# Tuning a nanobody against a Listeria YopX domain protein

The target, a YopX protein domain-containing protein from Listeria: MIRINDLWNREELLIKNGIHFSDGSGVEVEISYYPVPDIKKGHYFSFLDVYKEDQENMTKIDVFKEIKLSNGFYCCVGEGSYGSEGFVAYLDERKNLLWVLYSETSNPFVNIMEECEGIVVAESSANFKIRLDVNKPTSLILK

The starting nanobody: QVQLVESGGGLVQPGRSLRLSCAASGYTGIFYYMAWYRQAPGKQRELVASIHLFSPPEYADSVKGRFTISRDNGKNTVYLQMNSLKPEDTAVYYCNVALSDYWGQGTQVTVSS

The predicted pose of the binder on its target:
């Protein structure tokens, strides 16, 4: 069974808006700018079901910044192969992927900081920020 | 290799309760998604209840208000509390993790007067 971590280790992600969890589950998330910035959460999805429908619907990623968090884990941010994509990833102490937020429309995430223990703020090149709890990324909000 | 072990099934009278458990082993990570499905003879497997870590549970209409899904964050274990059981709840109950196509052996629940 192919896993999201196998793609991550190849520097690839599925082109599916949402938070992809290391167990293969996911939650749909859409980030939009027009007419106003907004975040919408949707249904659960299966990594395997999405992969089986279109194994070529992937993007190569580049990491722009990685930080070590106070708990010894890591966050990183970056872009995909297409100019409007961005991601925010959470990694354990051995840099295994725990989850990744991917968006076709966020634009690249170019900066990230730990605001307080377990709370990170990621900045898009489109001049907006998201704030999230790394242990509950579904709580993400615009800042 | 992930192993799923369902337990807690049995034969009970209508109106009684059962509590199902599913222990997942052979996985070193955390399961974010856990669920219960059921399959009655001659029917397709159907979702009964699901829970994602830190998200509210979701239930099939036929069990809302009677069944409660819960999880033990420390053990990769999911539970299904089944109250006010009806004959139509008779099925083999399976747990699912990660929205995968991997299944355990299931546990039989029979509700009969």
């Amino acid at each position: 069974m192919i896993r999201i971590n196998d793609l991550w280790n190849r520097e690839e992600l599925l082109i599916k808006n949402g938070i992809h969890f290391s167990d293969g589950s996911g939650v749909e998330v859409e980030i939009s700018y027009y007419p106003v910035p907004d975040i919408k959460k949707g249904h659960y999805f299966s990594f395997l079901d999405v992969y089986k429908e279109d194994q070529e619907n992937m993007t190569k990623i580049d990491v722009f910044k990685e930080i070590k968090l106070s708990n010894g884990f890591y966050c990183c941010v970056g872009e995909g192969s297409y100019g409007s994509e961005g991601f925010v990833a959470y990694l354990d102490e051995r840099k295994n992927l725990l989850w990744v937020l991917y968006s076709e429309t966020s634009n690249p995430f170019v900066n990230i900081m730990e605001e307080c223990e377990g709370i990170v703020v990621a900045e898009s090149s489109a001049n907006f920020k998201i704030r999230l709890d790394v242990n509950k990324p579904t709580s993400l909000i615009l800042k | 290799q992930v192993q799923l072990v369902e337990s807690g099934g049995g034969l009970v009278q209508p109106g009684r309760s059962l509590r199902l458990s599913c222990a997942a082993s052979g996985y070193t990570g955390i399961f974010y998604y856990m669920a219960w499905y059921r399959q009655a003879p001659g029917k397709q497997r159907e979702l009964v209840a699901s829970i994602h870590l830190f998200s509210p549970p979701e239930y099939a209409d036929s069990v809302k208000g009677r069944f409660t899904i819960s999880r033990d964050n420390g053990k990769n274990t999911v539970y299904l509390q089944m109250n006010s059981l009806k004959p139509e709840d008779t099925a083999v109950y399976y747990c699912n993790v990660a929205l995968s196509d991997y299944w355990g052996q299931g546990t039989q629940v029979t509700v009969s007067s």

The site consists largely of strands and loops. Target F21 and Y44 offer aromatic surfaces, D23 and S25 offer hydrogen bonds, and K52 supplies a positive charge. The nanobody meets them with its binding loops, CDR1, CDR2 and CDR3. Numbering is sequential along each chain, not an antibody scheme.

Every structure and binding effect here is computed, not measured. Each trial mutates the parent, meaning the best binder so far.

## Around target D23

Binder A98, in CDR3, rests against target D23. What do you predict A98G does to engagement?

Result: Stronger engagement is predicted, and A98G joins the parent. G98 forms a backbone-to-backbone hydrogen bond with target S25, while binder Y27 bonds to the backbone of target S22. Removing the methyl group may let the main chains approach.

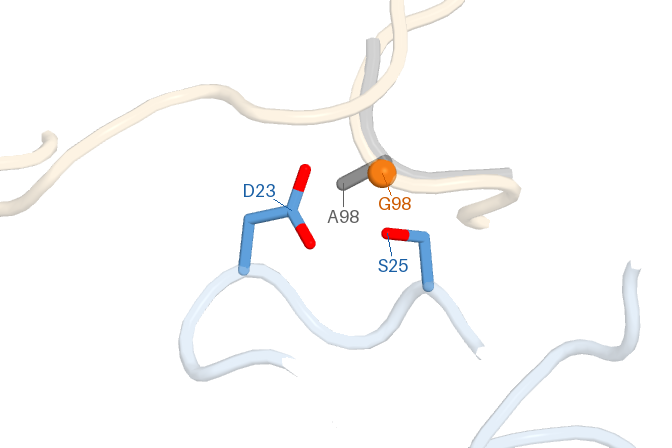
A98G beside target D23 and S25, with the old side chain gray, the new orange and the target's residues blue. Throughout, dashed lines are the polar contacts of just the one model drawn; the text goes by what most predictions agree on, which may be fewer bonds.

In CDR1, F31 grazes target D23, while Y32 packs against target F21 and D23 and bonds to D23 through its backbone. How does binding shift with F31Y and Y32S?

Result: Predicted binding shifts downward. Y31 sits closer against D23, but S32 stops packing there, and the exchange may not repay the missing ring.

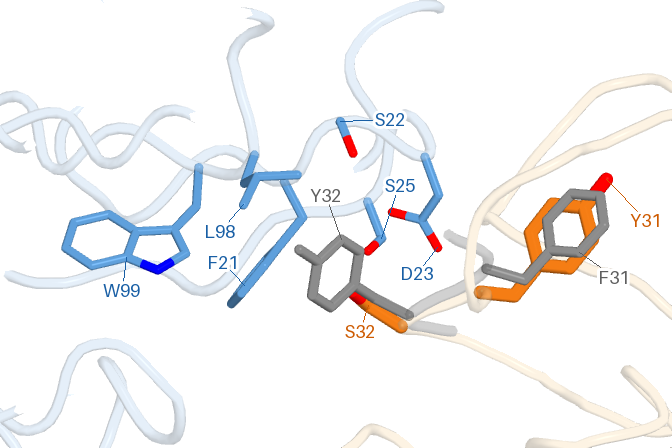
F31Y and Y32S near target F21 and D23.

Can Y32A, replacing that same ring against target F21 and D23, be regarded as beneficial?

Result: No, it is predicted to be very detrimental. Alanine keeps the backbone bond and F21 contact but loses the D23 packing, suggesting that the side chain matters in this parent.

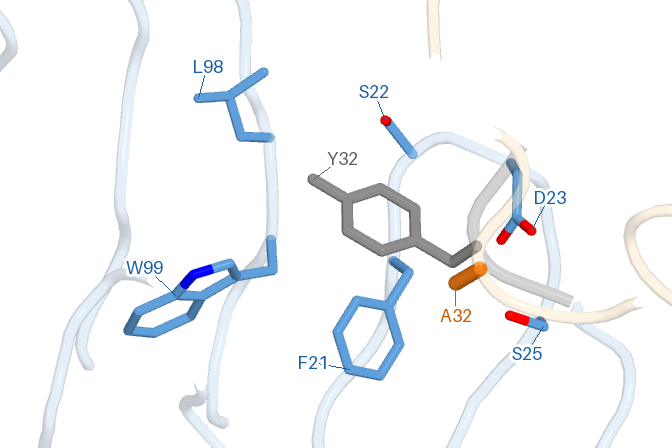
Y32A near target F21 and D23.

Suppose Y32K puts a long, positive side chain in the ring's place beside target D23. What happens?

Result: Binding is expected to weaken greatly. The binder cannot be placed reliably, so no contacts explain the loss. A nearby acid evidently does not guarantee a useful salt bridge.

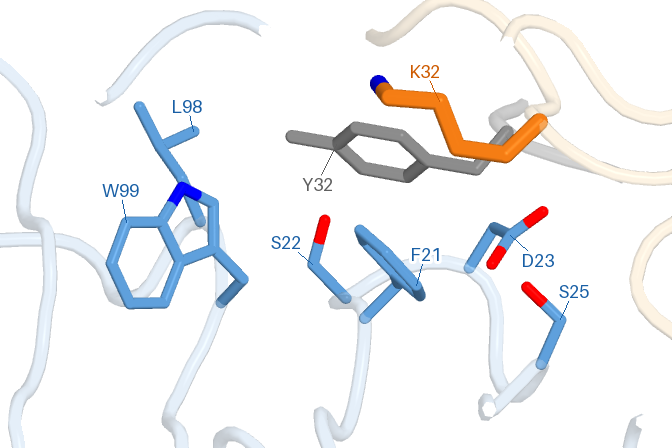
Y32K with target F21 and D23.

## Across target F21, S25 and Y44

In CDR2, H52 lies against target F21 and Y44 and hydrogen-bonds to S25, while F54 covers target N135, K136 and P137. Binder G98 also bonds to S25. What is your prediction for H52M, F54H and G98R together?

Result: Much weaker engagement is predicted. No dependable pose emerges, and the mutations' effects cannot be separated.

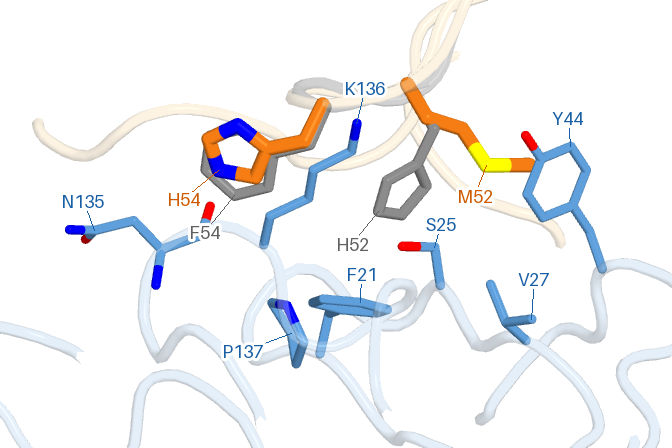
H52M and F54H laid onto the parent's pose, near target F21, Y44 and N135.

Binder F31 brushes target D23, and G98 pairs with the backbone of target S25. Which way does binding move with F31H and G98T?

Result: Sharply downward, by prediction. H31 remains peripheral, T98 loses the S25 bond, and binder Y27 lets go of target R3, S22 and D23. A branched side chain at 98 may obstruct the close approach.

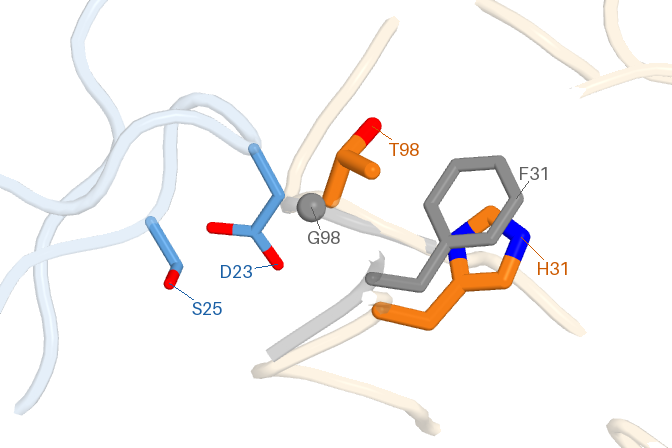
G98T and F31H near target D23 and S25.

Are F31E and H52V beneficial, given F31's light touch on target D23 and H52's contacts with target F21, Y44 and S25?

Result: No, computed binding falls. Valine keeps the aromatic contacts, but its side chain cannot bond to S25, and binder Y27 again disengages. E31 may also be repelled by D23.

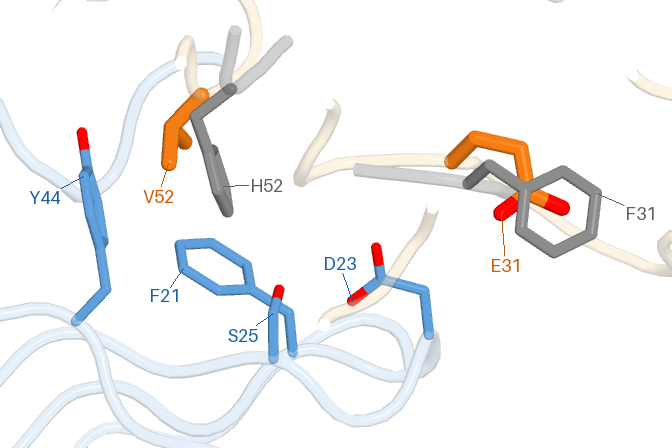
H52V and F31E among target F21, D23, S25 and Y44.

## The CDR1 tyrosines

Suppose Y32S alone replaces the ring that meets target F21 and D23. What follows?

Result: Binding is expected to weaken. S32 keeps the backbone bond and F21 contact but loses the D23 packing. Binder F31 now settles against D23, perhaps explaining why serine costs less than alanine.

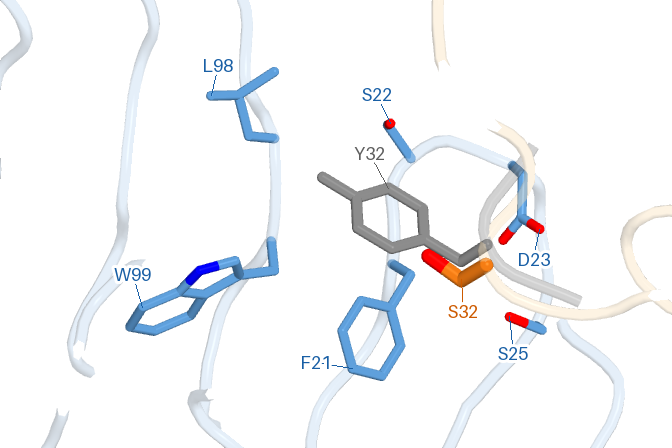
Y32S near target F21 and D23.

Next to Y32, binder Y33 bonds through its backbone to target D23 and leans on target S25 and Y44. What do you expect from Y32A with Y33F?

Result: Far weaker predicted engagement, with no trustworthy pose. Y32A is already very costly alone, so we learn little about Y33's hydroxyl.

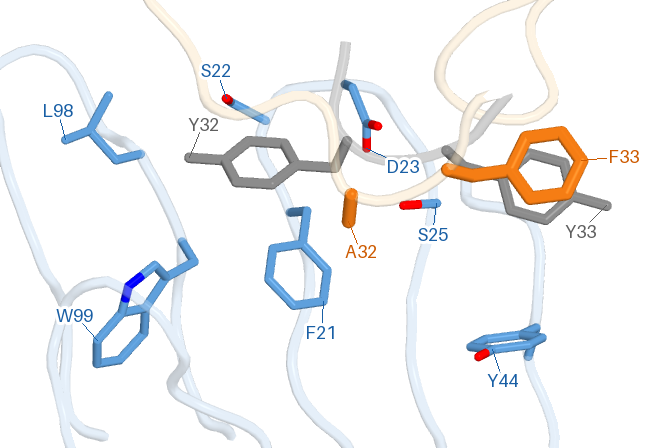
Y32A and Y33F with target F21, D23, S25 and Y44.

How does binding shift when Y32R and G98S alter both the ring against target F21 and the glycine bonded to target S25?

Result: Modelled binding drops steeply, and the pose is uncertain. As with lysine, a positive residue at 32 shows no benefit, though serine at 98 could share the blame.

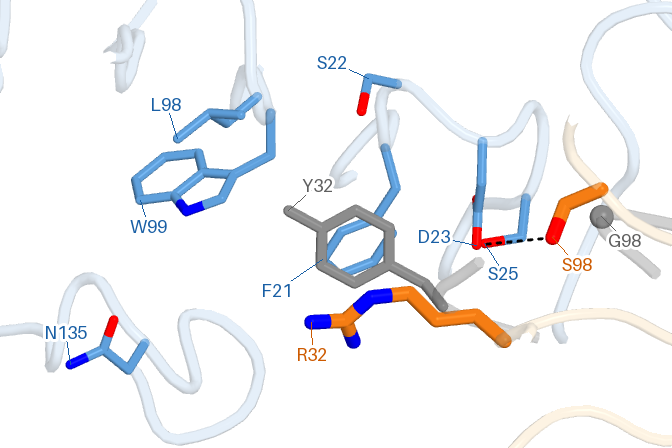
Y32R and G98S with target F21, D23 and S25.

## Where CDR3 meets target F45 to K52

Binder D101 touches target L48 and forms a salt bridge with K52, while F31 skims target D23. Can F31L with D101F count as beneficial?

Result: No, it is predicted to be detrimental. L31 stays marginal. F101 reaches target M1, G24, F47 and L48, but the salt bridge disappears, as does binder L99's backbone bond to target S46. The added packing apparently fails to cover those losses.

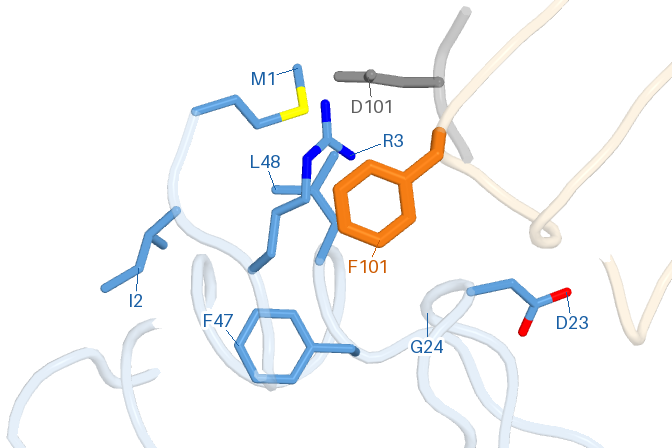
D101F near target M1, G24, F47 and L48.

Besides that backbone bond, binder L99 nestles against target S25, F45 and S46. Binder F54 covers target N135 to P137. What happens if F54L and L99S are introduced?

Result: Binding is expected to weaken greatly. L54 retains the loop contacts, whereas S99 loses the S46 bond and hardly meets the target. Leucine's bulk at 99 may hold the backbone in bonding position.

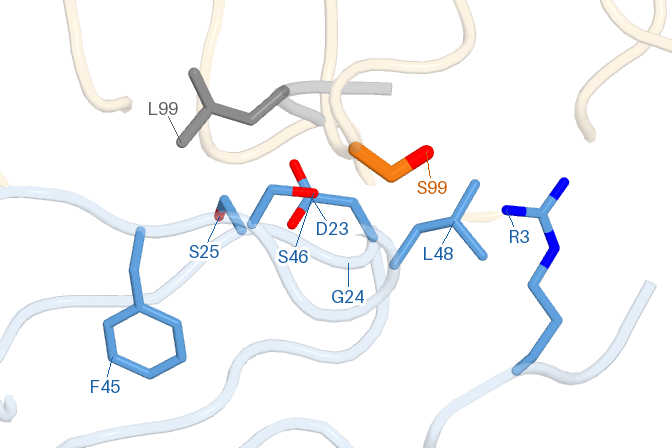
L99S near target S25, F45 and S46.

## CDR2 and its neighbours

Binder T28 has no steady target contact, and S50 only just reaches target Y44. What do you predict for T28S with S50I?

Result: Stronger engagement is predicted, and both mutations join the parent. I50 packs against Y44, although binder H52 loses its bond to target S25. Since S28 stays out of contact, the new hydrophobic packing is the likelier cause, but neither mutation is tested alone.

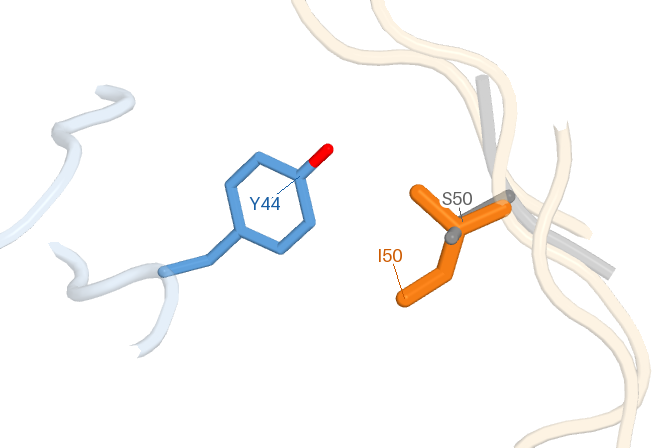
S50I beside target Y44.

Binder F54 now touches target F21 and N135 to T138, while I30 grazes target S22, D23 and L98. Where does binding go with I30S and F54L?

Result: Downward, by prediction. S30 only brushes D23, and L54 loses F21, P137 and T138. Leucine may be too small to span this surface, though I30S could contribute.

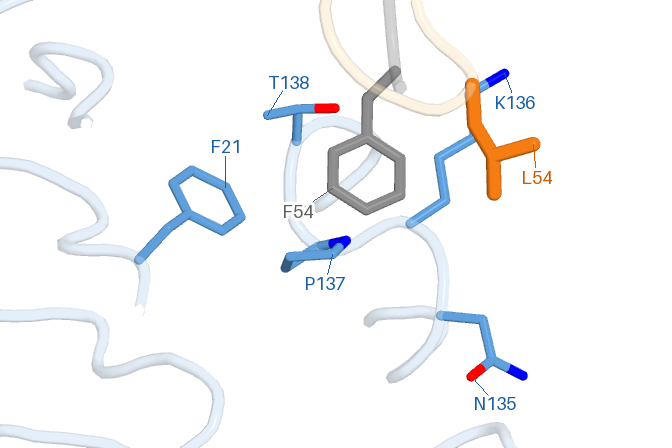
F54L near target F21 and N135 to T138.

Binder S55 hydrogen-bonds to target Y44, F31 skims target D23, and Y32 lies against target F21 and D23. Are F31Y, Y32S and S55V beneficial together?

Result: Yes, the predicted gain is large, and all three are carried forward. V55 packs against target F21, Y44 and T138. Y31 presses on D23, while S32 keeps only its backbone bond. Binder H52 regains its bond to target S25, and F54 reaches target W99.

The same CDR1 pair lowers predicted binding in the earlier parent, so valine filling a hydrophobic patch is a plausible explanation. However, S28 and I50 are also present now, so valine's share is not isolated.

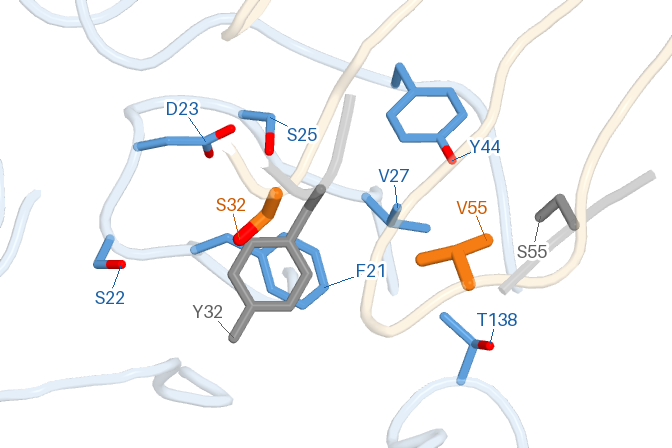
Y32S and S55V among target F21, D23, Y44 and T138.

Binder H52 contacts target F21, Y44 and S25, while L53 and P56 lightly touch target N135 and T138, respectively. Suppose H52W, L53N and P56T are introduced. What happens?

Result: Binding is expected to weaken greatly. W52 adds contact with target V27 and bonds to Y44 instead of S25, while N53 and T56 make no steady contact. Binder Y33, F54 and V55 lose target Y44, W99 and F21, respectively, so the larger ring may displace its neighbours.

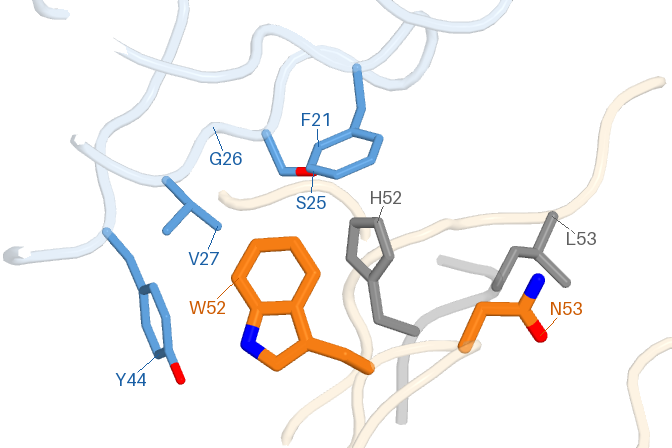
H52W and L53N near target F21, S25, V27 and Y44.

## The whole interface

The best design carries T28S, F31Y, Y32S, S50I, S55V and A98G. It has a confidently modelled interface and is predicted to bind far better than the start.

Its sequence: QVQLVESGGGLVQPGRSLRLSCAASGYSGIYSYMAWYRQAPGKQRELVAIIHLFVPPEYADSVKGRFTISRDNGKNTVYLQMNSLKPEDTAVYYCNVGLSDYWGQGTQVTVSS

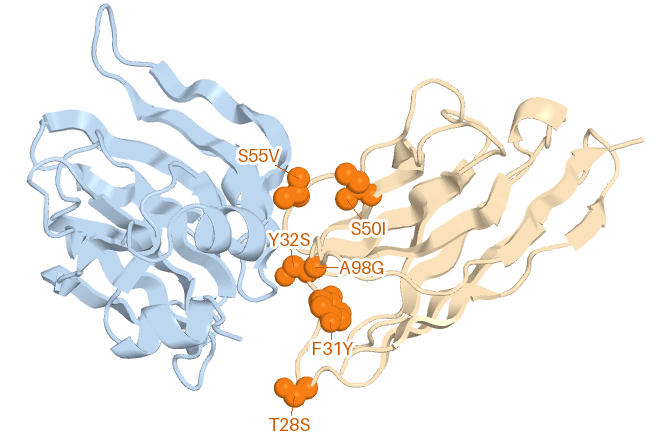
The final complex, with the target pale blue, the binder pale orange and side chains that differ from the start as orange spheres.

What does this target want? The predictions favor hydrophobic packing around target F21 and Y44, supplied by binder I50, V55 and an aromatic F54. Histidine suits binder position 52, where it can both pack and bond to target S25. In CDR3, they favor glycine at 98 for backbone pairing, leucine at 99 for packing, and aspartate at 101 facing target K52.

In CDR1, they favor backbone bonds from 32 and 33 to target D23, with Y33 against target Y44. Serine at 32 is favored only in the final combination, alongside Y31 and V55. Avoid alanine or a positive charge at 32 and, on the less direct evidence of combined mutations, a larger residue at 52 or 98, a smaller one at 54 or 99, and loss of the acid at 101.